The starting design is a nanobody modeled against a largely helical face of its target, a RelE/ParE family toxin from a type II toxin-antitoxin system of Raoultibacter. Every structure and binding outcome here is computed, and none comes from measurement.

Target sequence: MCARGEWGQLGKCKRECARSMVYAVNKTESFENDYDGALKYLVEVLKSPQAALSLLGEVDNAIGLLSENPFVHAVSSKPTLHARNAREHFVRNCVIVYRIEGDQVLFVRMFHQTQLYELHDMRFDSP

Starting nanobody: DVQLVESGGGLVQAGGSLRVSCAASGRTFSTYAMGWFRQAPGKEREFVAAIGPQGVNTYYADSVKGRFTISRDSAKNTVYLQMNSLKPEDTAVYYCAAGSLLSPRRLRNEENVDYWGQGTQVTVSS

Here is the predicted structure of the unmutated complex.
């Protein structure tokens, strides 16, 4: 098995090496607070432990998918998100806003899909 | 009701590896975030690692990041902590912890832990 690639025959090796790359998925404190809030709302307000379980699973699926292929979504066309090279991944009725930073994927925020989240403060630091 | 039983503790030389296990009894294992805490003699119990119900979302204490790996096996209702590059300061009783319907990040706070195991001793000699 080729460990390195060049374009052409080595481009095939390059593509195979790229397919085997896994990005570290990291989460900001803002994302974690959004996520905890969404779970709390589903359990405590909507009284729907099944919806909370589904969200937990869908976020895990997102971590798996984006760790292997974070480029599956183009940079958002929404102006404030585009300006920050932010991408969107939908899970349940929520959207994960993330960025690709070197060899990592950074989950920045989670919003309900009906929010005008492009108008929210898009700080990428902890709250 | 959930019961947690740790195993796999023991004596290991510095630089070595050890895997501890936590077997959970109960029909709802898949709904629980699982984690590990540890307590060295004379110290407060501290968070080590947590893993979400689906086995993907993980969190680690800074002191163990890169050396320890948490994983879970739903078929065996078991959570594991693989500890590599062990240091004498890793010597502690390791406790399994579980919390329902929450992000594994929340398990870092002991107030969110619903169930504890009895602990397993890990001793790292120099």
């Amino acid at each position: 098995m080729c460990a390195r690639g060049e374009w052409g025959q080595l481009g095939k090796c390059k593509r195979e090496c790229a397919r085997s790359m896994v990005y570290a998925v990291n989460k900001t404190e803002s994302f974690e607070n959004d996520y905890d809030g969404a779970l709390k709302y589903l359990v405590e307000v909507l009284k729907s432990p099944q919806a909370a379980l589904s969200l937990l699973g869908e976020v895990d699926n997102a971590i798996g998918l984006l760790s292997e292929n974070p480029f599956v979504h183009a940079v958002s066309s929404k102006p404030t998100l585009h300006a920050r090279n932010a991408r969107e991944h939908f899970v349940r009725n929520c959207v994960i806003v993330y960025r690709i930073e070197g060899d990592q994927v950074l989950f920045v925020r989670m919003f309900h899909q009906t929010q005008l989240y492009e108008l929210h403060d898009m700080r990428f630091d902890s709250p | 009701d959930v019961q947690l039983v740790e195993s796999g503790g023991g004596l290991v030389q510095a630089g070595g590896s050890l895997r501890v296990s936590c077997a959970a009894s109960g029909r709802t294992f898949s709904t629980y975030a699982m984690g590990w805490f540890r307590q060295a003699p004379g110290k407060e119990r501290e968070f080590v690692a947590a893993i979400g119900p689906q086995g993907v979302n993980t969190y680690y204490a800074d002191s163990v990041k890169g050396r320890f790996t948490i994983s879970r096996d739903s078929a065996k209702n078991t959570v594991y902590l693989q500890m590599n590059s062990l240091k004498p300061e890793d010597t502690a009783v390791y406790y399994c912890a579980a919390g329902s319907l929450l992000s594994p990040r929340r398990l870092r706070n002991e107030e969110n832990v619903d169930y504890w195991g009895q602990g397993t001793q890990v001793t790292v000699s120099s």

Numbering runs sequentially along each chain, without an antibody scheme. In the binder's CDR2, P53, Q54 and V56 lie along target L56, G57, D60 and I63, while N57 and Y59 hydrogen-bond to target K27 and E32, respectively. CDR3 sets L101 against target V43, P49 and L53, the last of which also meets T31 of CDR1. Further along CDR3, S103 rests on target Y35, and R105 and R106 face the acidic stretch around target D36.

## Candidate 1: L102Y

The short version for L102Y: likely much worse binding than the starting design. Binder L102 only grazes target L39 and L56, and with tyrosine there the nanobody cannot be placed reliably. A bulky ring with a polar tip may fit poorly beside these leucines.

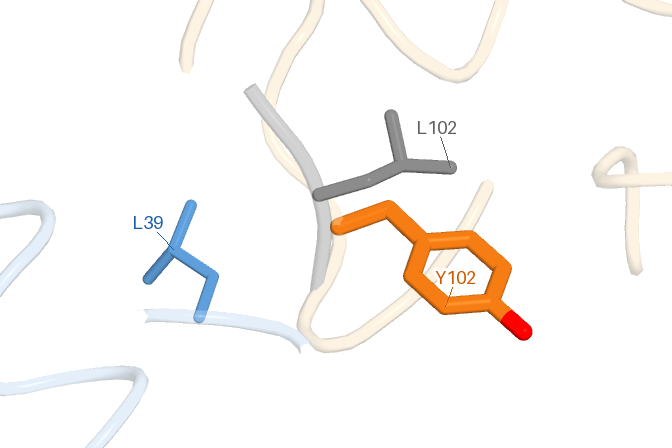
The L102Y swap beside target L39, with the old side chain in gray, the new one in orange and target residues in blue. These views use one predicted model apiece and draw its polar contacts as dashes; the text counts only contacts that most of the models share.

## Candidate 2: N57H

The N57H variant is predicted to bind the target far worse. Binder N57 hydrogen-bonds to target K27 and lies against target I63. The variant yields no dependable complex, but a histidine ring plausibly cannot reproduce the bonding geometry of the smaller amide.

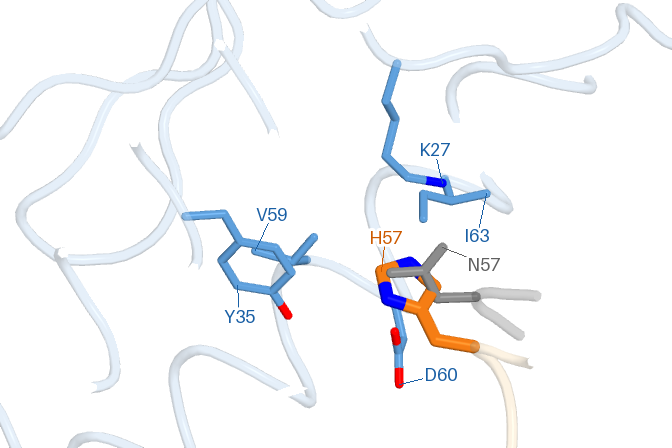
The N57H swap among target K27, Y35, D60 and I63.

## Candidate 3: S103R

What is modeled in this case is S103R, and it appears to impair binding severely. Binder S103 sits against target Y35, whereas the arginine variant has no well-defined placement. A site that accommodates serine may lack room for so long a side chain, even with acidic target residues nearby.

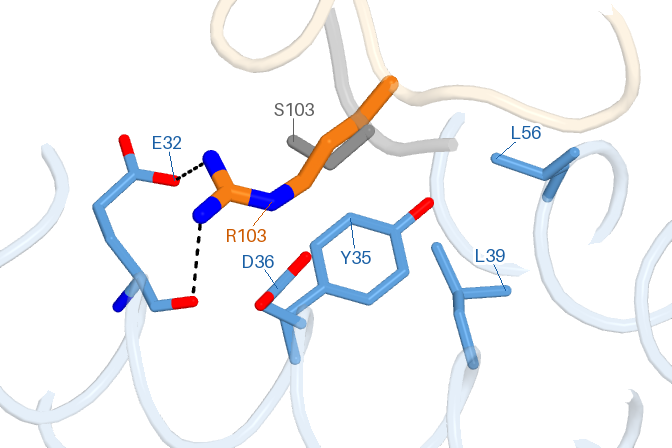
The S103R swap with target E32, Y35, D36 and L39.

## Candidate 4: S30V and R106Y

In short, S30V with R106Y likely binds much worse. Binder S30 has no persistent contact with the target, while R106 leans on target D36. Removing a positive charge beside that acid could be costly, but the new arrangement is uncertain and the swaps cannot be judged separately.

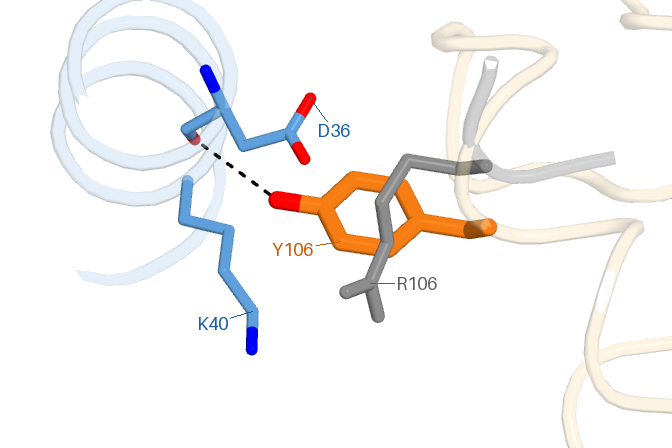
The R106Y swap near target D36 and K40.

## Candidate 5: Q54H and L101I

The variant with Q54H and L101I is expected to bind far worse. Binder Q54 lies against target G57 and D60, with a backbone hydrogen bond to the latter; histidine still touches and bonds to D60 but leaves G57. Binder I101 loses leucine's hold on target V43, P49 and L53, and binder S103 comes away from target Y35. Isoleucine branches closer to the backbone and may be the wrong shape for this hydrophobic patch, although Q54H could contribute too.

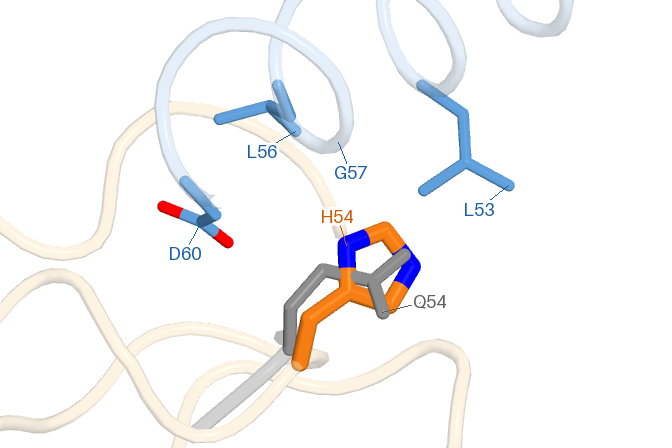
The Q54H swap with target L53, L56, G57 and D60.

## Candidate 6: S30L and L101F

Modeled together, S30L and L101F appear to weaken binding greatly. Binder S30 has no steady partner to lose, but L101 covers target V43, P49 and L53, where phenylalanine may be too bulky. That reading is tentative, since two residues change and no trustworthy complex emerges.

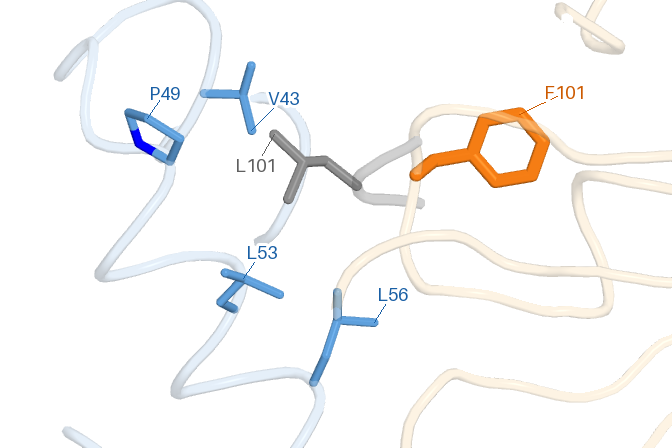
The L101F swap, with the variant laid onto the earlier design's pose, beside target V43, P49, L53 and L56.

## Candidate 7: T58D

The short version for T58D: likely much better binding. Binder T58 only brushes target K27, whereas D58 makes a backbone hydrogen bond with it. Next door, binder Y59 moves its hydrogen bond from target E32 to E29. A negative charge near the lysine may help settle this segment, although no salt bridge appears. The T58D design becomes the current lead.

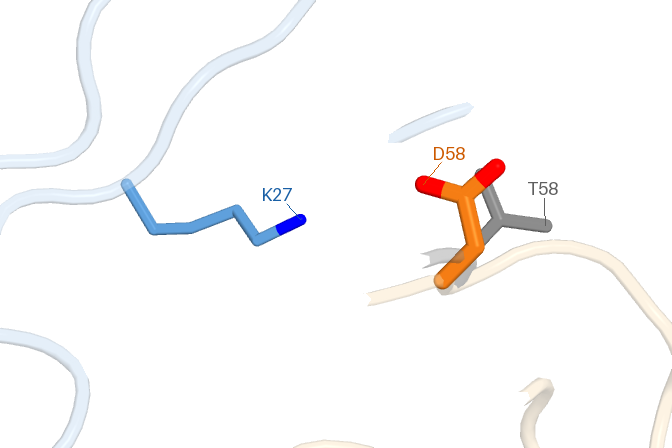
The T58D swap beside target K27.

## Candidate 8: Y59R and R105L

The variant with Y59R and R105L is predicted to bind far worse than the current lead. In that lead, binder Y59 bonds to target E29 and touches E32. Binder R105 forms salt bridges with target E29 and D36, lies along E32 and hydrogen-bonds to N33. The variant's placement is unresolved; leucine cannot supply those polar interactions, but losing the tyrosine may also matter.

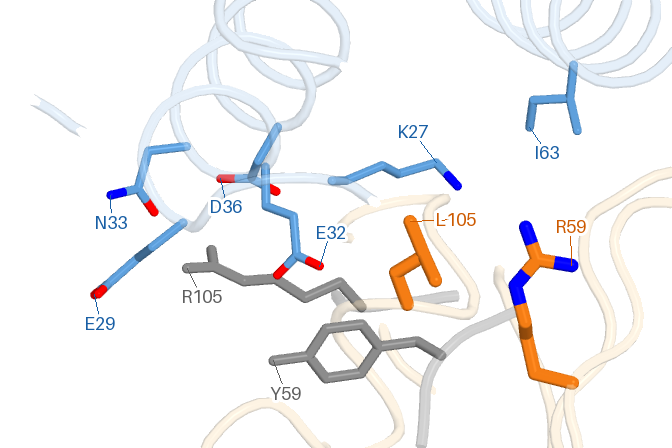
The R105L and Y59R swaps with target K27, E29, E32, N33 and D36.

## Candidate 9: R105K

What is modeled here is R105K, and it appears to impair binding. Lysine preserves the contacts with target E29, E32 and N33 but drops the salt bridge to D36, and binder Y59 loses its bond to target E29. Charge alone seems insufficient: arginine's broad guanidinium group can probably span acids that lysine's single amine cannot.

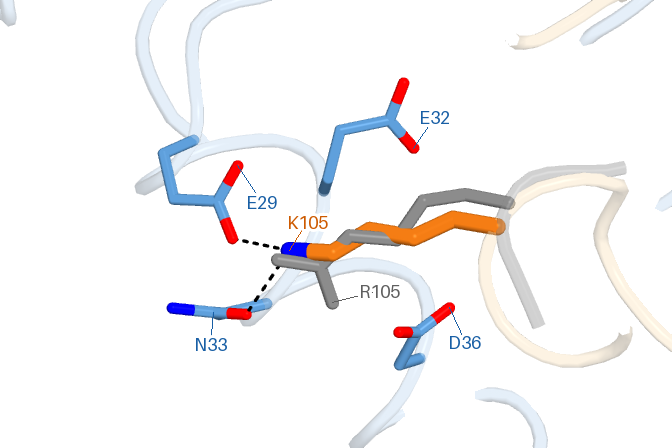
The R105K swap facing target E29, E32, N33 and D36.

## Candidate 10: Y59R and L102F

For Y59R with L102F, the prediction in brief is much worse binding. The swaps replace binder Y59, which engages target E29 and E32, and binder L102, which skims target L56. No reliable geometry results. The outcome echoes L102Y and may reflect a poor fit for rings at binder position 102, but Y59R could equally be responsible.

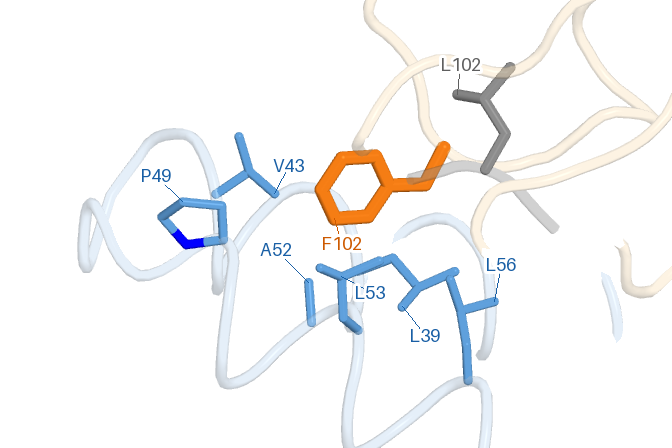
The L102F swap among target L39, V43, L53 and L56.

## Candidate 11: L102I and R106S

The variant with L102I and R106S is predicted to bind the target better. Binder I102 stays in light contact, now with target L39 as well as L56. Where binder R106 simply rests against target D36, serine hydrogen-bonds to it, and binder R108 gains a salt bridge with target E29. A small hydroxyl side chain may suit this spot, although neither swap is tested alone. Both are carried forward with T58D as the current lead.

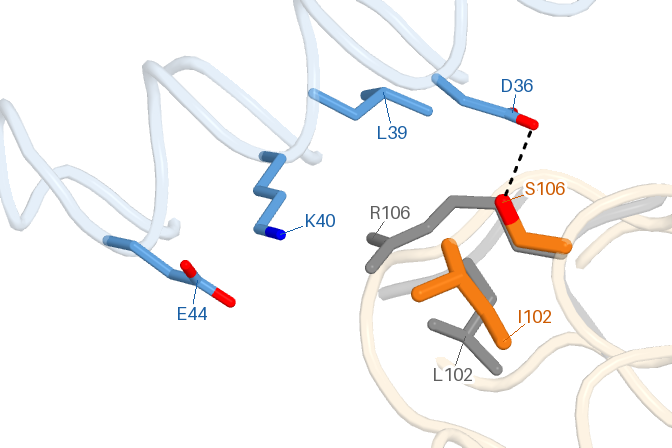
The R106S and L102I swaps with target D36, L39, K40 and E44.

## Candidate 12: R108Q

The swap modeled in this case is R108Q, and it appears to leave binding about the same. Binder R108 gives up its salt bridge with target E29, and glutamine finds no lasting contact. The bridge may add little because binder Y59 and R105 already engage that acid. The current lead retains R108.

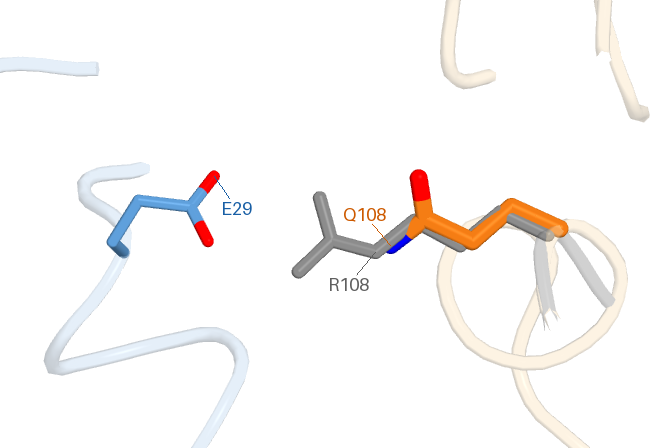
The R108Q swap near target E29.

## Candidate 13: R105L and R108P

The short version for R105L with R108P: likely much worse binding. The swaps remove binder R105's polar network with target E29, N33 and D36, along with binder R108's bridge to target E29, and the nanobody finds no convincing position. Since that bridge seems dispensable, R105L is a plausible cause, though proline could also distort the loop.

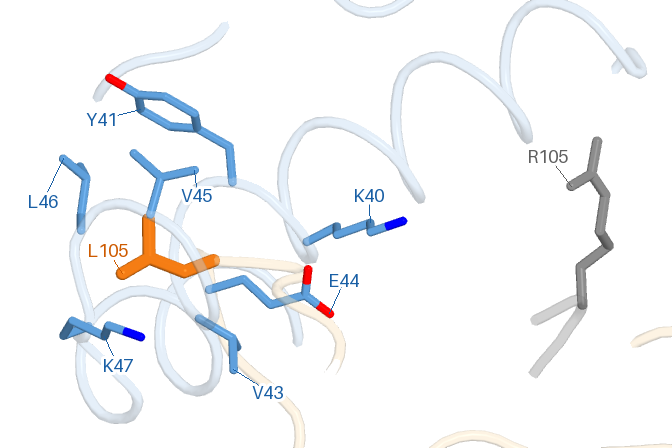
The R105L swap, with the variant laid onto the earlier design's pose, shown with target K40, Y41, V43 and E44.

## Candidate 14: R105K

The R105K variant, now made alongside I102 and S106, is expected to bind worse than the current lead. Lysine again keeps target E29, E32 and N33 while losing D36, and this time binder R108 also parts from target E29. The loss common to both lysine candidates is the bridge to target D36, which suggests that it underlies arginine's advantage.

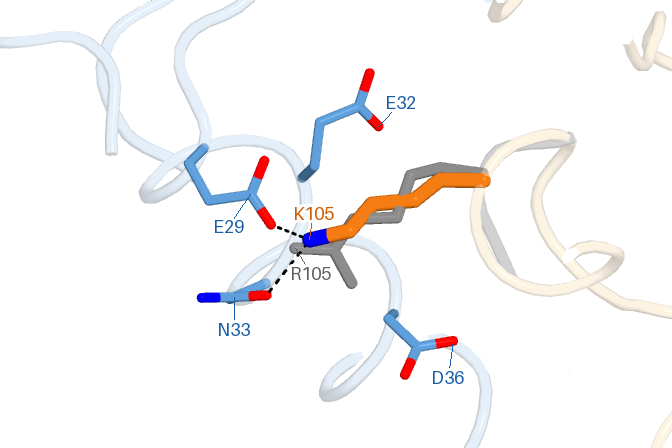
The R105K swap with target E29, E32, N33 and D36.

## Candidate 15: L101I and S103N

Modeled as a pair, L101I and S103N appear to impair binding severely. Binder I101 again fails to hold target V43, P49 and L53. Binder S103 rests on target Y35 and hydrogen-bonds to D36, whereas asparagine makes only glancing contact with target E32, Y35, D36 and L39. Binder D58, Y59 and R105 also lose their bonds to target K27, E29 and D36, respectively. A poor fit in CDR3, from either swap or both, seems to loosen the wider interface.

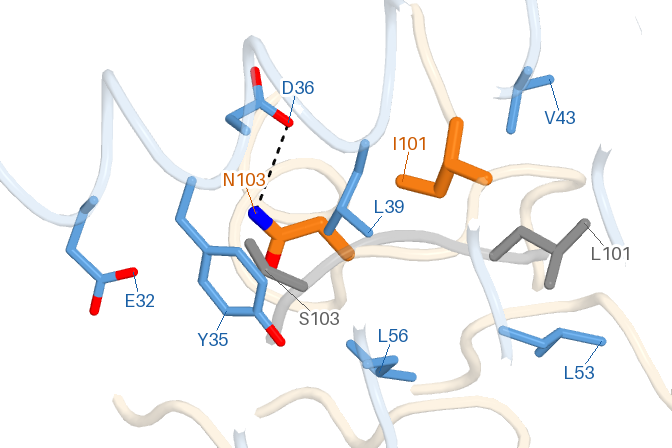
The S103N and L101I swaps with target Y35, D36, L39, V43 and L53.

## The resulting design

The best design overall is candidate 11, which carries T58D, L102I and R106S. Its interface is modeled with confidence, and it is predicted to bind far better than the starting nanobody.

Final sequence: DVQLVESGGGLVQAGGSLRVSCAASGRTFSTYAMGWFRQAPGKEREFVAAIGPQGVNDYYADSVKGRFTISRDSAKNTVYLQMNSLKPEDTAVYYCAAGSLISPRSLRNEENVDYWGQGTQVTVSS

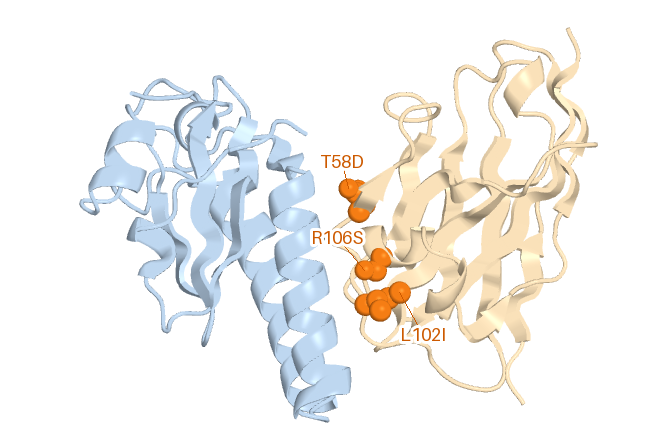
The whole final complex, with the target in pale blue, the binder in pale orange and side chains that differ from the start as orange spheres.

The predictions favor a binder that meets this target's acidic helix with well-placed hydrogen-bond donors. Arginine at binder position 105 spans target E29 and D36, supported by tyrosine at binder position 59 and small serines at 103 and 106, while position 108 tolerates glutamine. Target K27 is best served by binder N57 and D58, the latter being the only gain traced to a single swap. The hydrophobic patch of target V43, P49 and L53 favors leucine at binder position 101, with an aliphatic neighbor at 102.

The predictions disfavor histidine at binder position 57, tyrosine at 102, arginine at 103 and even the conservative lysine at 105. On the weaker evidence of paired swaps, they also argue against isoleucine or phenylalanine at 101, arginine at 59 and leucine at 105. On this surface, side-chain shape appears to matter even when charge or hydrophobicity is preserved.